Biochemist: The target is a peroxiredoxin from Thermosporothrix: MANEISVHATLDGKMRFQAETGSGFTLSMDAAPESGGENSAPRPTEVMLASLAGCTGITLVSILRKQRQEITSYELHLRSERTSAPGTYTTITVEHVLSGPTLTLARVERALELAEQHCTVGILLGKALEIKHTVRLVEHA

The starting minibinder is: GLSAKEIIEALKNGEDVDYTPLLAAIIMGEEEALNMSLEDLEELYKYVKDEDDKEMIKYVIEDKKKYLAQ

Structural biologist: All structures and binding outcomes here are computed predictions, not measurements.

Biochemist: Take binder substitutions Met28→Phe/Glu55→Pro. Met28 packs against target Thr59, Ile63 and His118, and Glu55 forms a salt bridge with target Arg107. Does the variant retain, exceed or fall short of the starting design's predicted binding?

Structural biologist: It falls short, and no reliable pose emerges. Proline removes the charge and may disrupt its helix, though phenylalanine could contribute too.

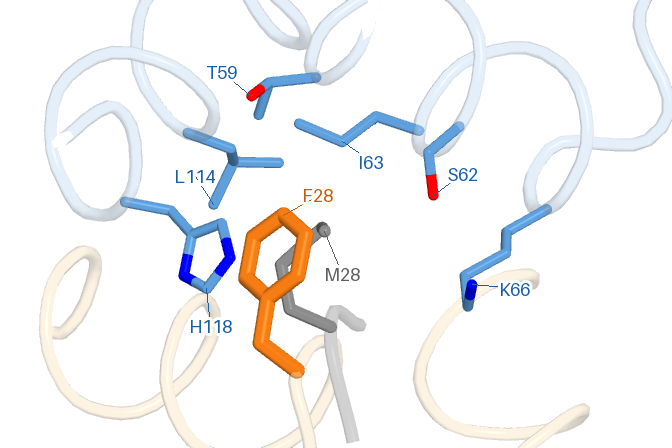
Met28→Phe near target Thr59, Ile63 and His118, with old side chains gray, new ones orange and target residues blue. The close-ups each come from a single predicted structure, whose polar contacts are dashed; some don't hold up in repeat predictions, and the text doesn't count them.

Biochemist: Leu23→Asp/Asp63→Asn changes a leucine resting on target Leu114 and an aspartate paired with target Arg68. Is predicted binding better?

Structural biologist: No, far worse, with the binder's placement uncertain. Putting charge against a hydrophobic residue and neutralizing a salt bridge could both be costly.

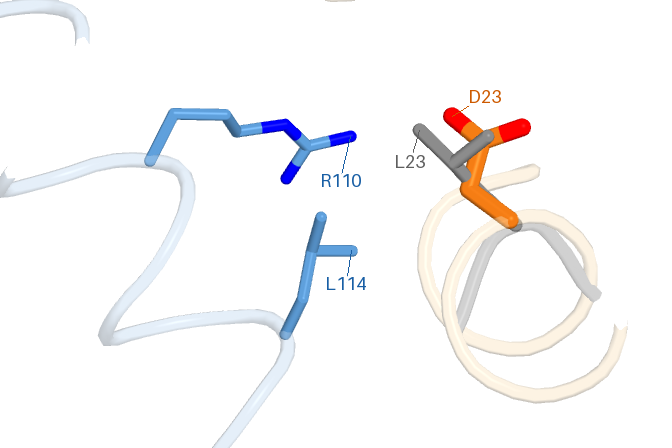
Leu23→Asp, overlaid on the earlier pose, beside target Arg110 and Leu114.

Biochemist: In Glu55→Lys/Tyr59→Phe, the glutamate pairs with target Arg107 and the tyrosine lies against target Gln67 and Arg68. Does this strengthen the modelled hold?

Structural biologist: No, it weakens greatly, leaving no trustworthy pose. Lysine may repel that arginine, although the two changes aren't separated.

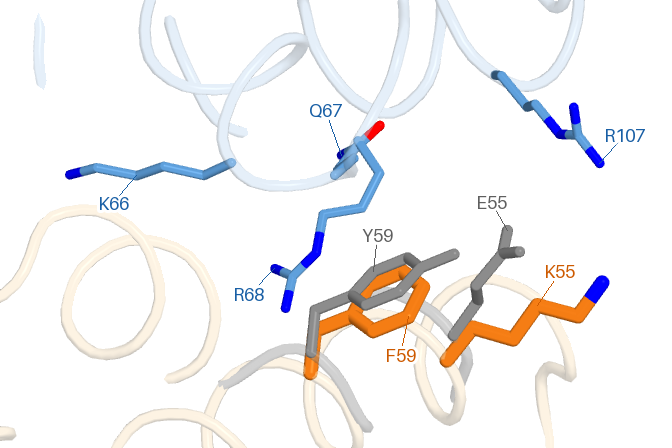
Tyr59→Phe/Glu55→Lys with target Gln67, Arg68 and Arg107.

Biochemist: Next is Thr20→Asp/Ile27→Leu/Met28→Phe, all in the binder's second helix. Thr20 hydrogen-bonds to target Arg110, Ile27 touches target Ile63 and Lys66, and Met28 also meets Ile63. Could this boost predicted affinity?

Structural biologist: It likely reduces it, and the docking is uncertain. Both variants carrying Phe28 lose ground, so a rigid ring may fit poorly there, but it never appears alone.

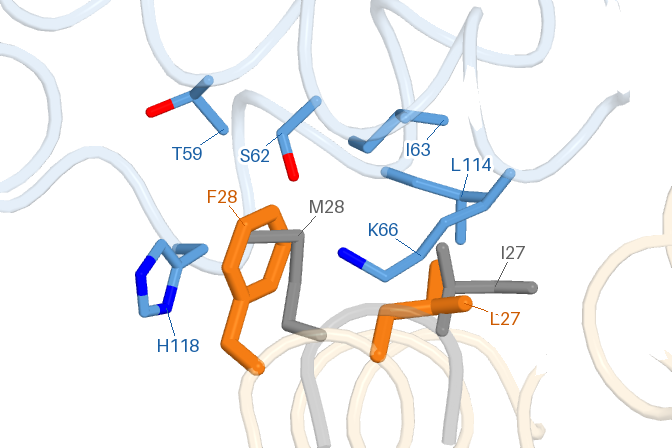
Met28→Phe/Ile27→Leu with target Ile63, Lys66 and His118.

Biochemist: Glu30→Ala/Glu55→Asp shortens two acids, which hydrogen-bond to target His118 and pair with target Arg107, respectively. How does predicted binding compare?

Structural biologist: It is about level, so the starting sequence remains the working design. Ala30 only grazes the histidine and Asp55 makes no lasting contact, suggesting neither original interaction is essential here.

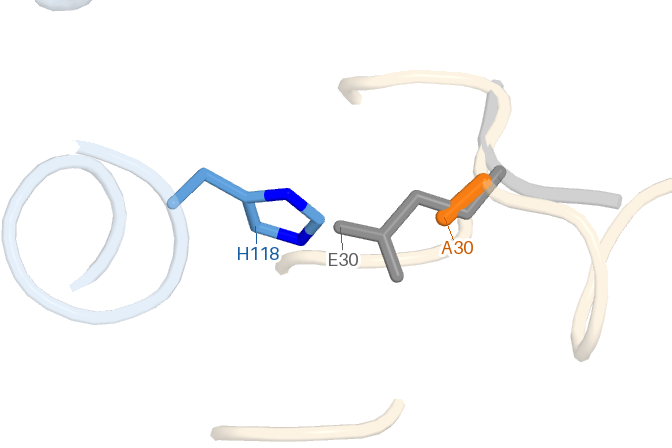
Glu30→Ala beside target His118.

Biochemist: Glu30→Val/Tyr59→Phe revisits the partner of target His118 and the ring against target Gln67 and Arg68. Is modelled binding better?

Structural biologist: Not better; essentially unchanged. Val30 hardly reaches the histidine, while Phe59 keeps both contacts. The hydroxyl looks dispensable, which points toward Lys55 in the earlier pairing.

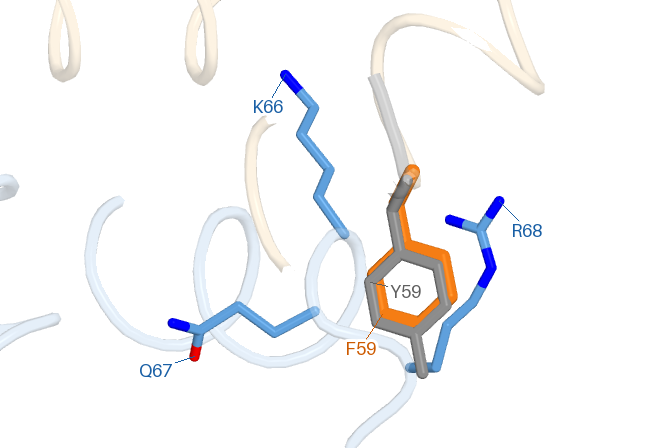
Tyr59→Phe against target Gln67 and Arg68.

Biochemist: Met36→Leu/Asp52→Asn alters a loop residue with no steady target contact and an aspartate bridging to target Arg107. Does it strengthen the predicted hold?

Structural biologist: Yes, and this becomes the working design. Leu36 stays off the interface, and Asn52 just brushes target Gln67, Ala106 and Arg107. These contacts don't explain the gain, but that salt bridge seems expendable.

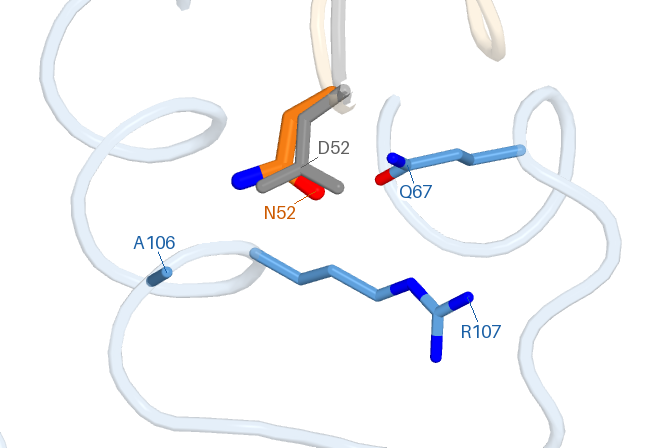
Asp52→Asn near target Gln67, Ala106 and Arg107.

Biochemist: Asn52→Ala/Asp53→Gln replaces that lightly touching asparagine and an aspartate paired with target Arg110. Could it boost computed affinity?

Structural biologist: It likely reduces it sharply, and the binder finds no convincing position. Neutral glutamine cannot form the salt bridge, a plausible cause, though losing the asparagine may matter too.

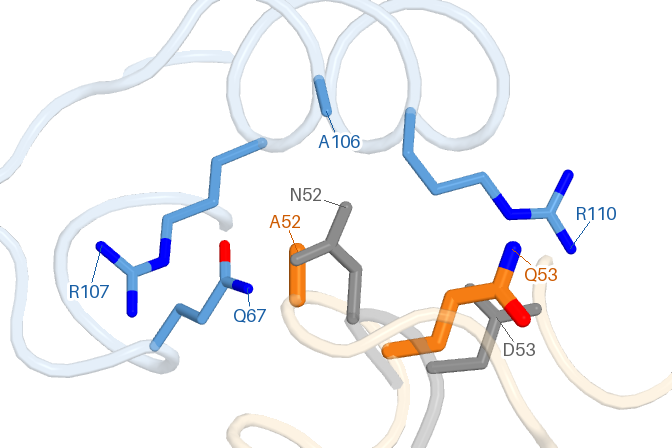
Asn52→Ala/Asp53→Gln, overlaid on the earlier pose, with target Gln67, Arg107 and Arg110.

Biochemist: Glu31→Tyr/Leu36→Met/Asn52→Asp changes two residues without steady target contacts, plus the asparagine near target Arg107. Does it match, exceed or trail the working design's predicted binding?

Structural biologist: It trails. Tyr31 and Met36 stay off the target, and Asp52 scarcely touches Arg107. Binder Glu55 loses its salt bridge, and binder Met56 its packing on target Arg110. Undoing the earlier gain may explain this, though Tyr31 confounds the comparison.

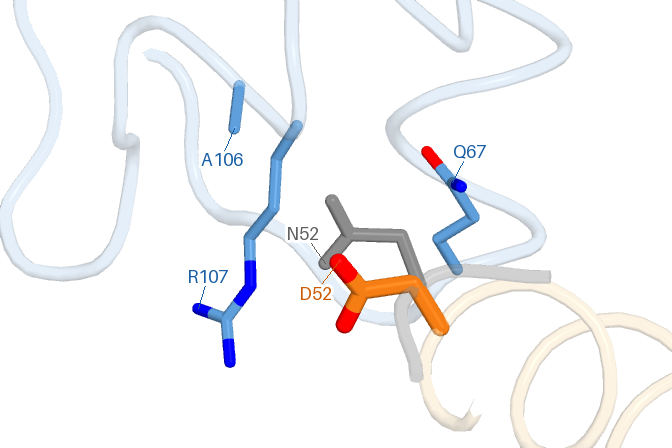
Asn52→Asp near target Gln67, Ala106 and Arg107.

Biochemist: Consider Pro21→Leu/Glu55→Asp/Asp63→Ser. Pro21 grazes target Gln117, Glu55 now bonds with target Gln67 as well as Arg107, and Asp63 pairs with target Arg68. Is predicted binding better?

Structural biologist: No, much worse, without a dependable pose. Asp55 was tolerated before, so suspicion leans toward the loss of Asp63's charge, without clearing the others.

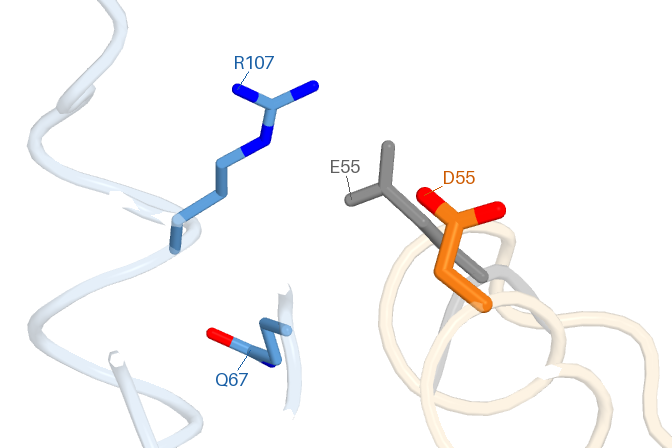
Glu55→Asp with target Gln67 and Arg107.

Biochemist: Pro21→Glu/Glu30→Leu/Met56→Asp changes the neighbors of target Gln117 and His118, plus a methionine nestled among target Gln67, Arg110, Ala111 and Leu114. Does it strengthen the modelled hold?

Structural biologist: No, it weakens drastically, and the complex is poorly defined. Position 30 has tolerated other substitutions; burying aspartate in methionine's partly hydrophobic site seems the likeliest problem.

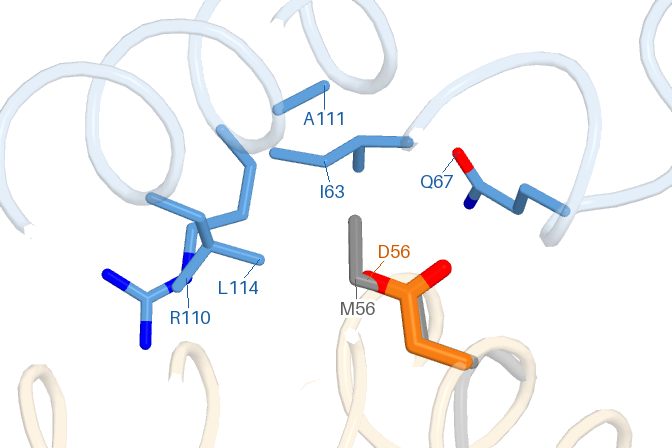
Met56→Asp, overlaid on the earlier pose, among target Gln67, Arg110, Ala111 and Leu114.

Biochemist: In Pro21→Lys/Ile27→Val/Val60→Ala, the proline skims target Gln117, the isoleucine packs on target Ile63 and Lys66, and Val60 has no steady target contact. Could this boost predicted affinity?

Structural biologist: Yes, it likely does, and all three carry forward. Lys21 still skims Gln117 and Ala60 stays clear. Val27 keeps both packing partners and adds target Leu114, although its backbone hydrogen bond to Lys66 goes, as do binder contacts with target Gln117 from Ala24 and Thr59 from Met28. Smaller side chains may seat the helices better, but no single substitution earns the credit.

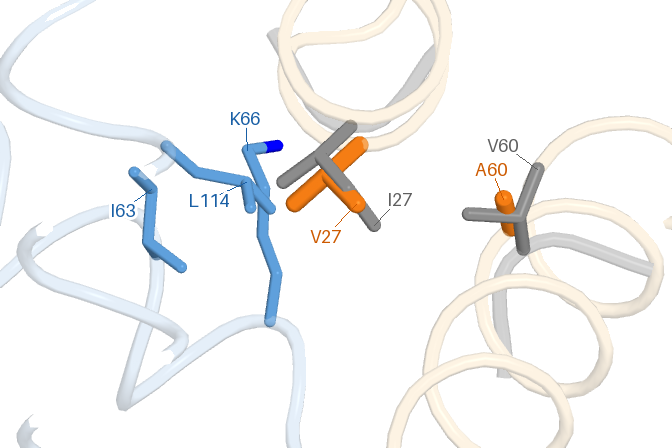
Ile27→Val/Val60→Ala with target Ile63, Lys66 and Leu114.

Biochemist: Met56→Trp/Asp63→Gln replaces the methionine between target Arg110 and Leu114 and the acid paired with target Arg68. Where does predicted binding stand against the working design?

Structural biologist: It falls far short. Trp56 reaches target Ile63 but leaves Arg110, while Gln63 and binder Tyr59 both lose Arg68. The bulky ring may shift the interface just as a salt bridge disappears.

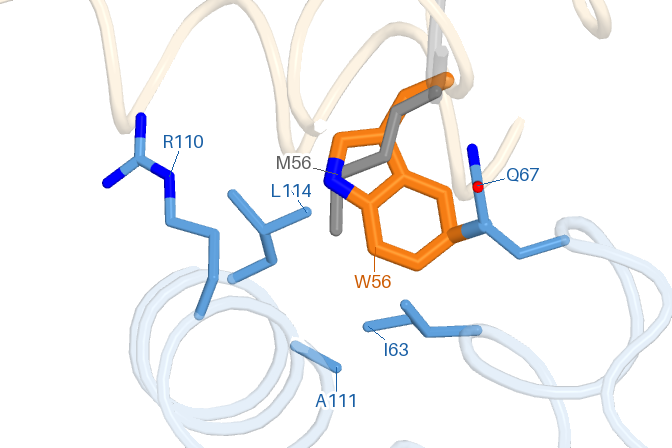
Met56→Trp among target Ile63, Gln67, Arg110 and Leu114.

Biochemist: Tyr19→Phe/Tyr59→Phe/Asp63→Glu involves a loop tyrosine grazing target Arg110, the ring on target Gln67 and Arg68, and that same acid. Is computed binding better?

Structural biologist: No, far worse. Both phenylalanines preserve the old contacts, but Glu63 only brushes Arg68. Charge alone seems insufficient; aspartate's shorter reach may position the salt bridge.

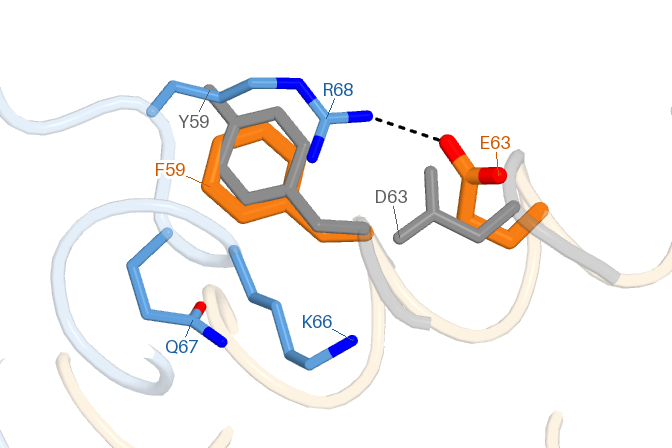
Tyr59→Phe/Asp63→Glu with target Gln67 and Arg68.

Biochemist: Ala25→Arg/Lys58→Phe changes one residue in each main binding helix, neither in steady contact with the target. Does it strengthen the predicted hold?

Structural biologist: Yes, giving a new working design. Neither replacement contacts the target steadily, though binder Glu55 regains its hydrogen bond to target Gln67. Any benefit is presumably indirect, and the contacts leave its source unclear.

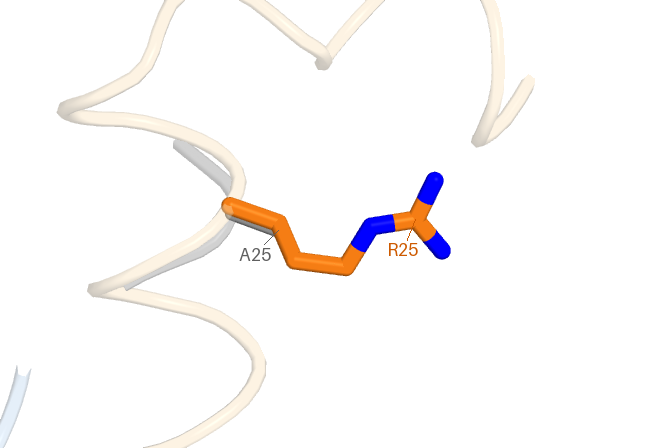
Ala25→Arg, with no target residue close enough to be drawn.

Biochemist: Now Val27→Trp/Asn52→Met. Val27 sits against target Ile63, Lys66 and Leu114; Asn52 by now hydrogen-bonds to target Gln67 and packs on Arg107. Could this boost modelled affinity?

Structural biologist: It likely lowers it substantially. Trp27 trades Leu114 for Gln67, and Met52 lies on target Ala106 and Arg107. Binder positions 52 and 55 both lose their hydrogen bonds to Gln67, so added bulk may be displacing a polar network.

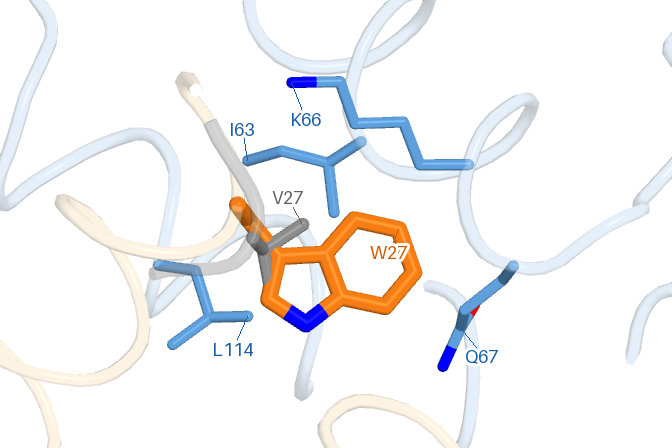
Val27→Trp among target Ile63, Lys66, Gln67 and Leu114.

Biochemist: Leu23→Thr/Asp63→Glu alters the partners of target Leu114 and Arg68. Is predicted binding retained, exceeded or diminished?

Structural biologist: Greatly diminished, with no credible pose. Threonine offers less hydrophobic surface, and glutamate may again misplace the charge. Either could be responsible.

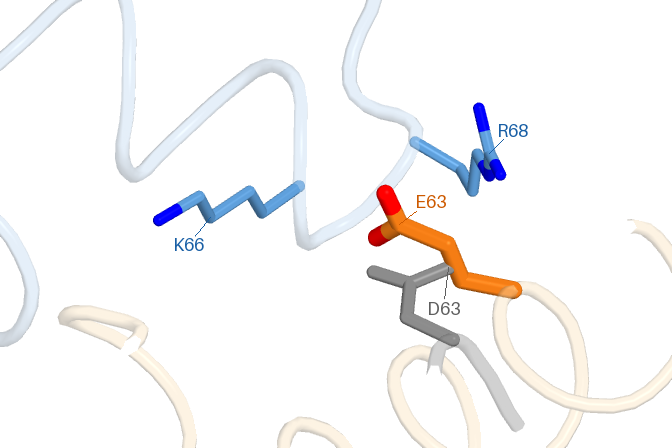
Asp63→Glu near target Lys66 and Arg68.

Biochemist: Val27→Asn/Lys66→Trp replaces the valine on target Ile63, Lys66 and Leu114, and the binder's own Lys66, which lies near the like-charged target Arg68. Is predicted binding better?

Structural biologist: No, much worse. Asn27 still meets Ile63 and Leu114, while Trp66 makes no lasting contact. Binder Asp63 gains a bridge to target Lys66, but binder Glu62 loses Arg68 and the hydrogen bonds from positions 52 and 55 to Gln67 vanish. A polar amide on a hydrophobic patch may outweigh any relief of repulsion.

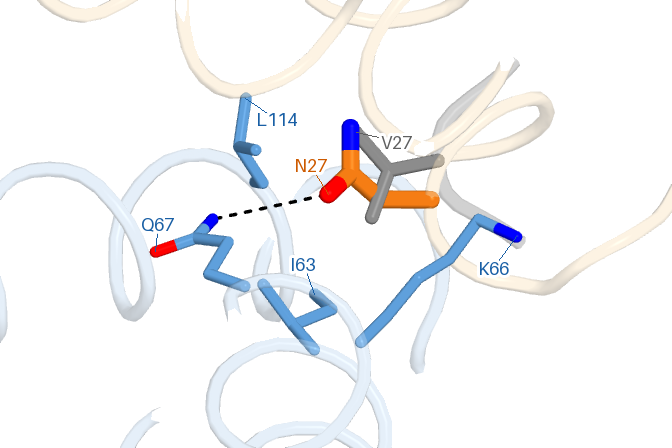
Val27→Asn among target Ile63, Lys66, Gln67 and Leu114.

Biochemist: Which design is best overall?

Structural biologist: The one carrying Pro21→Lys/Ala25→Arg/Ile27→Val/Met36→Leu/Asp52→Asn/Lys58→Phe/Val60→Ala. It is predicted to bind far better than the start, with a confidently modelled interface: GLSAKEIIEALKNGEDVDYTKLLARIVMGEEEALNLSLEDLEELYKYVKDENDKEMIFYAIEDKKKYLAQ

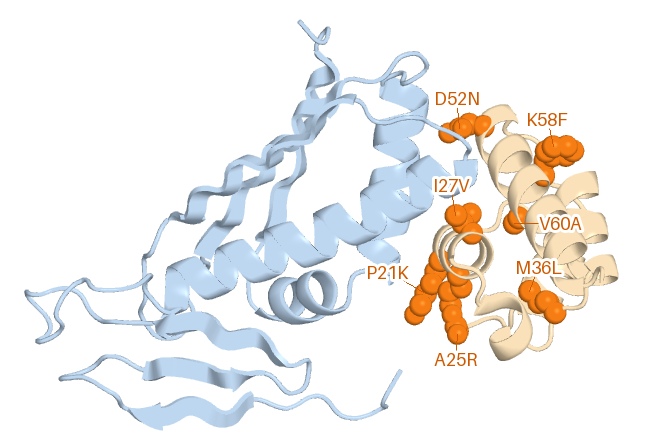
The final complex, with the target pale blue, the binder pale orange and side chains that differ from the start as orange spheres.

Biochemist: What does this target want from a binder?

Structural biologist: The predictions favor two helices covering the hydrophobic patch around target Ile63, Ala111 and Leu114 with modestly sized nonpolar side chains: binder Leu23, Ala24, Val27, Met28 and Met56. Around that patch, they favor acids facing the target's arginines: Asp53 for Arg110, Glu55 for Arg107, and Glu62 and Asp63 for Arg68. Binder Thr20 hydrogen-bonds to Arg110, while Asn52 and Glu55 do so to target Gln67. Binder position 59 suits either tyrosine or phenylalanine, and position 30 tolerates small nonpolar residues.

Because substitutions come in groups, the cautions are inferences. The predictions disfavor large rings at binder positions 27, 28 and 56, polar or charged residues at 23, 27 and 56, proline or lysine at 55, and neutralizing Asp53. Every variant replacing Asp63 is predicted to bind far worse, even when glutamate preserves the charge.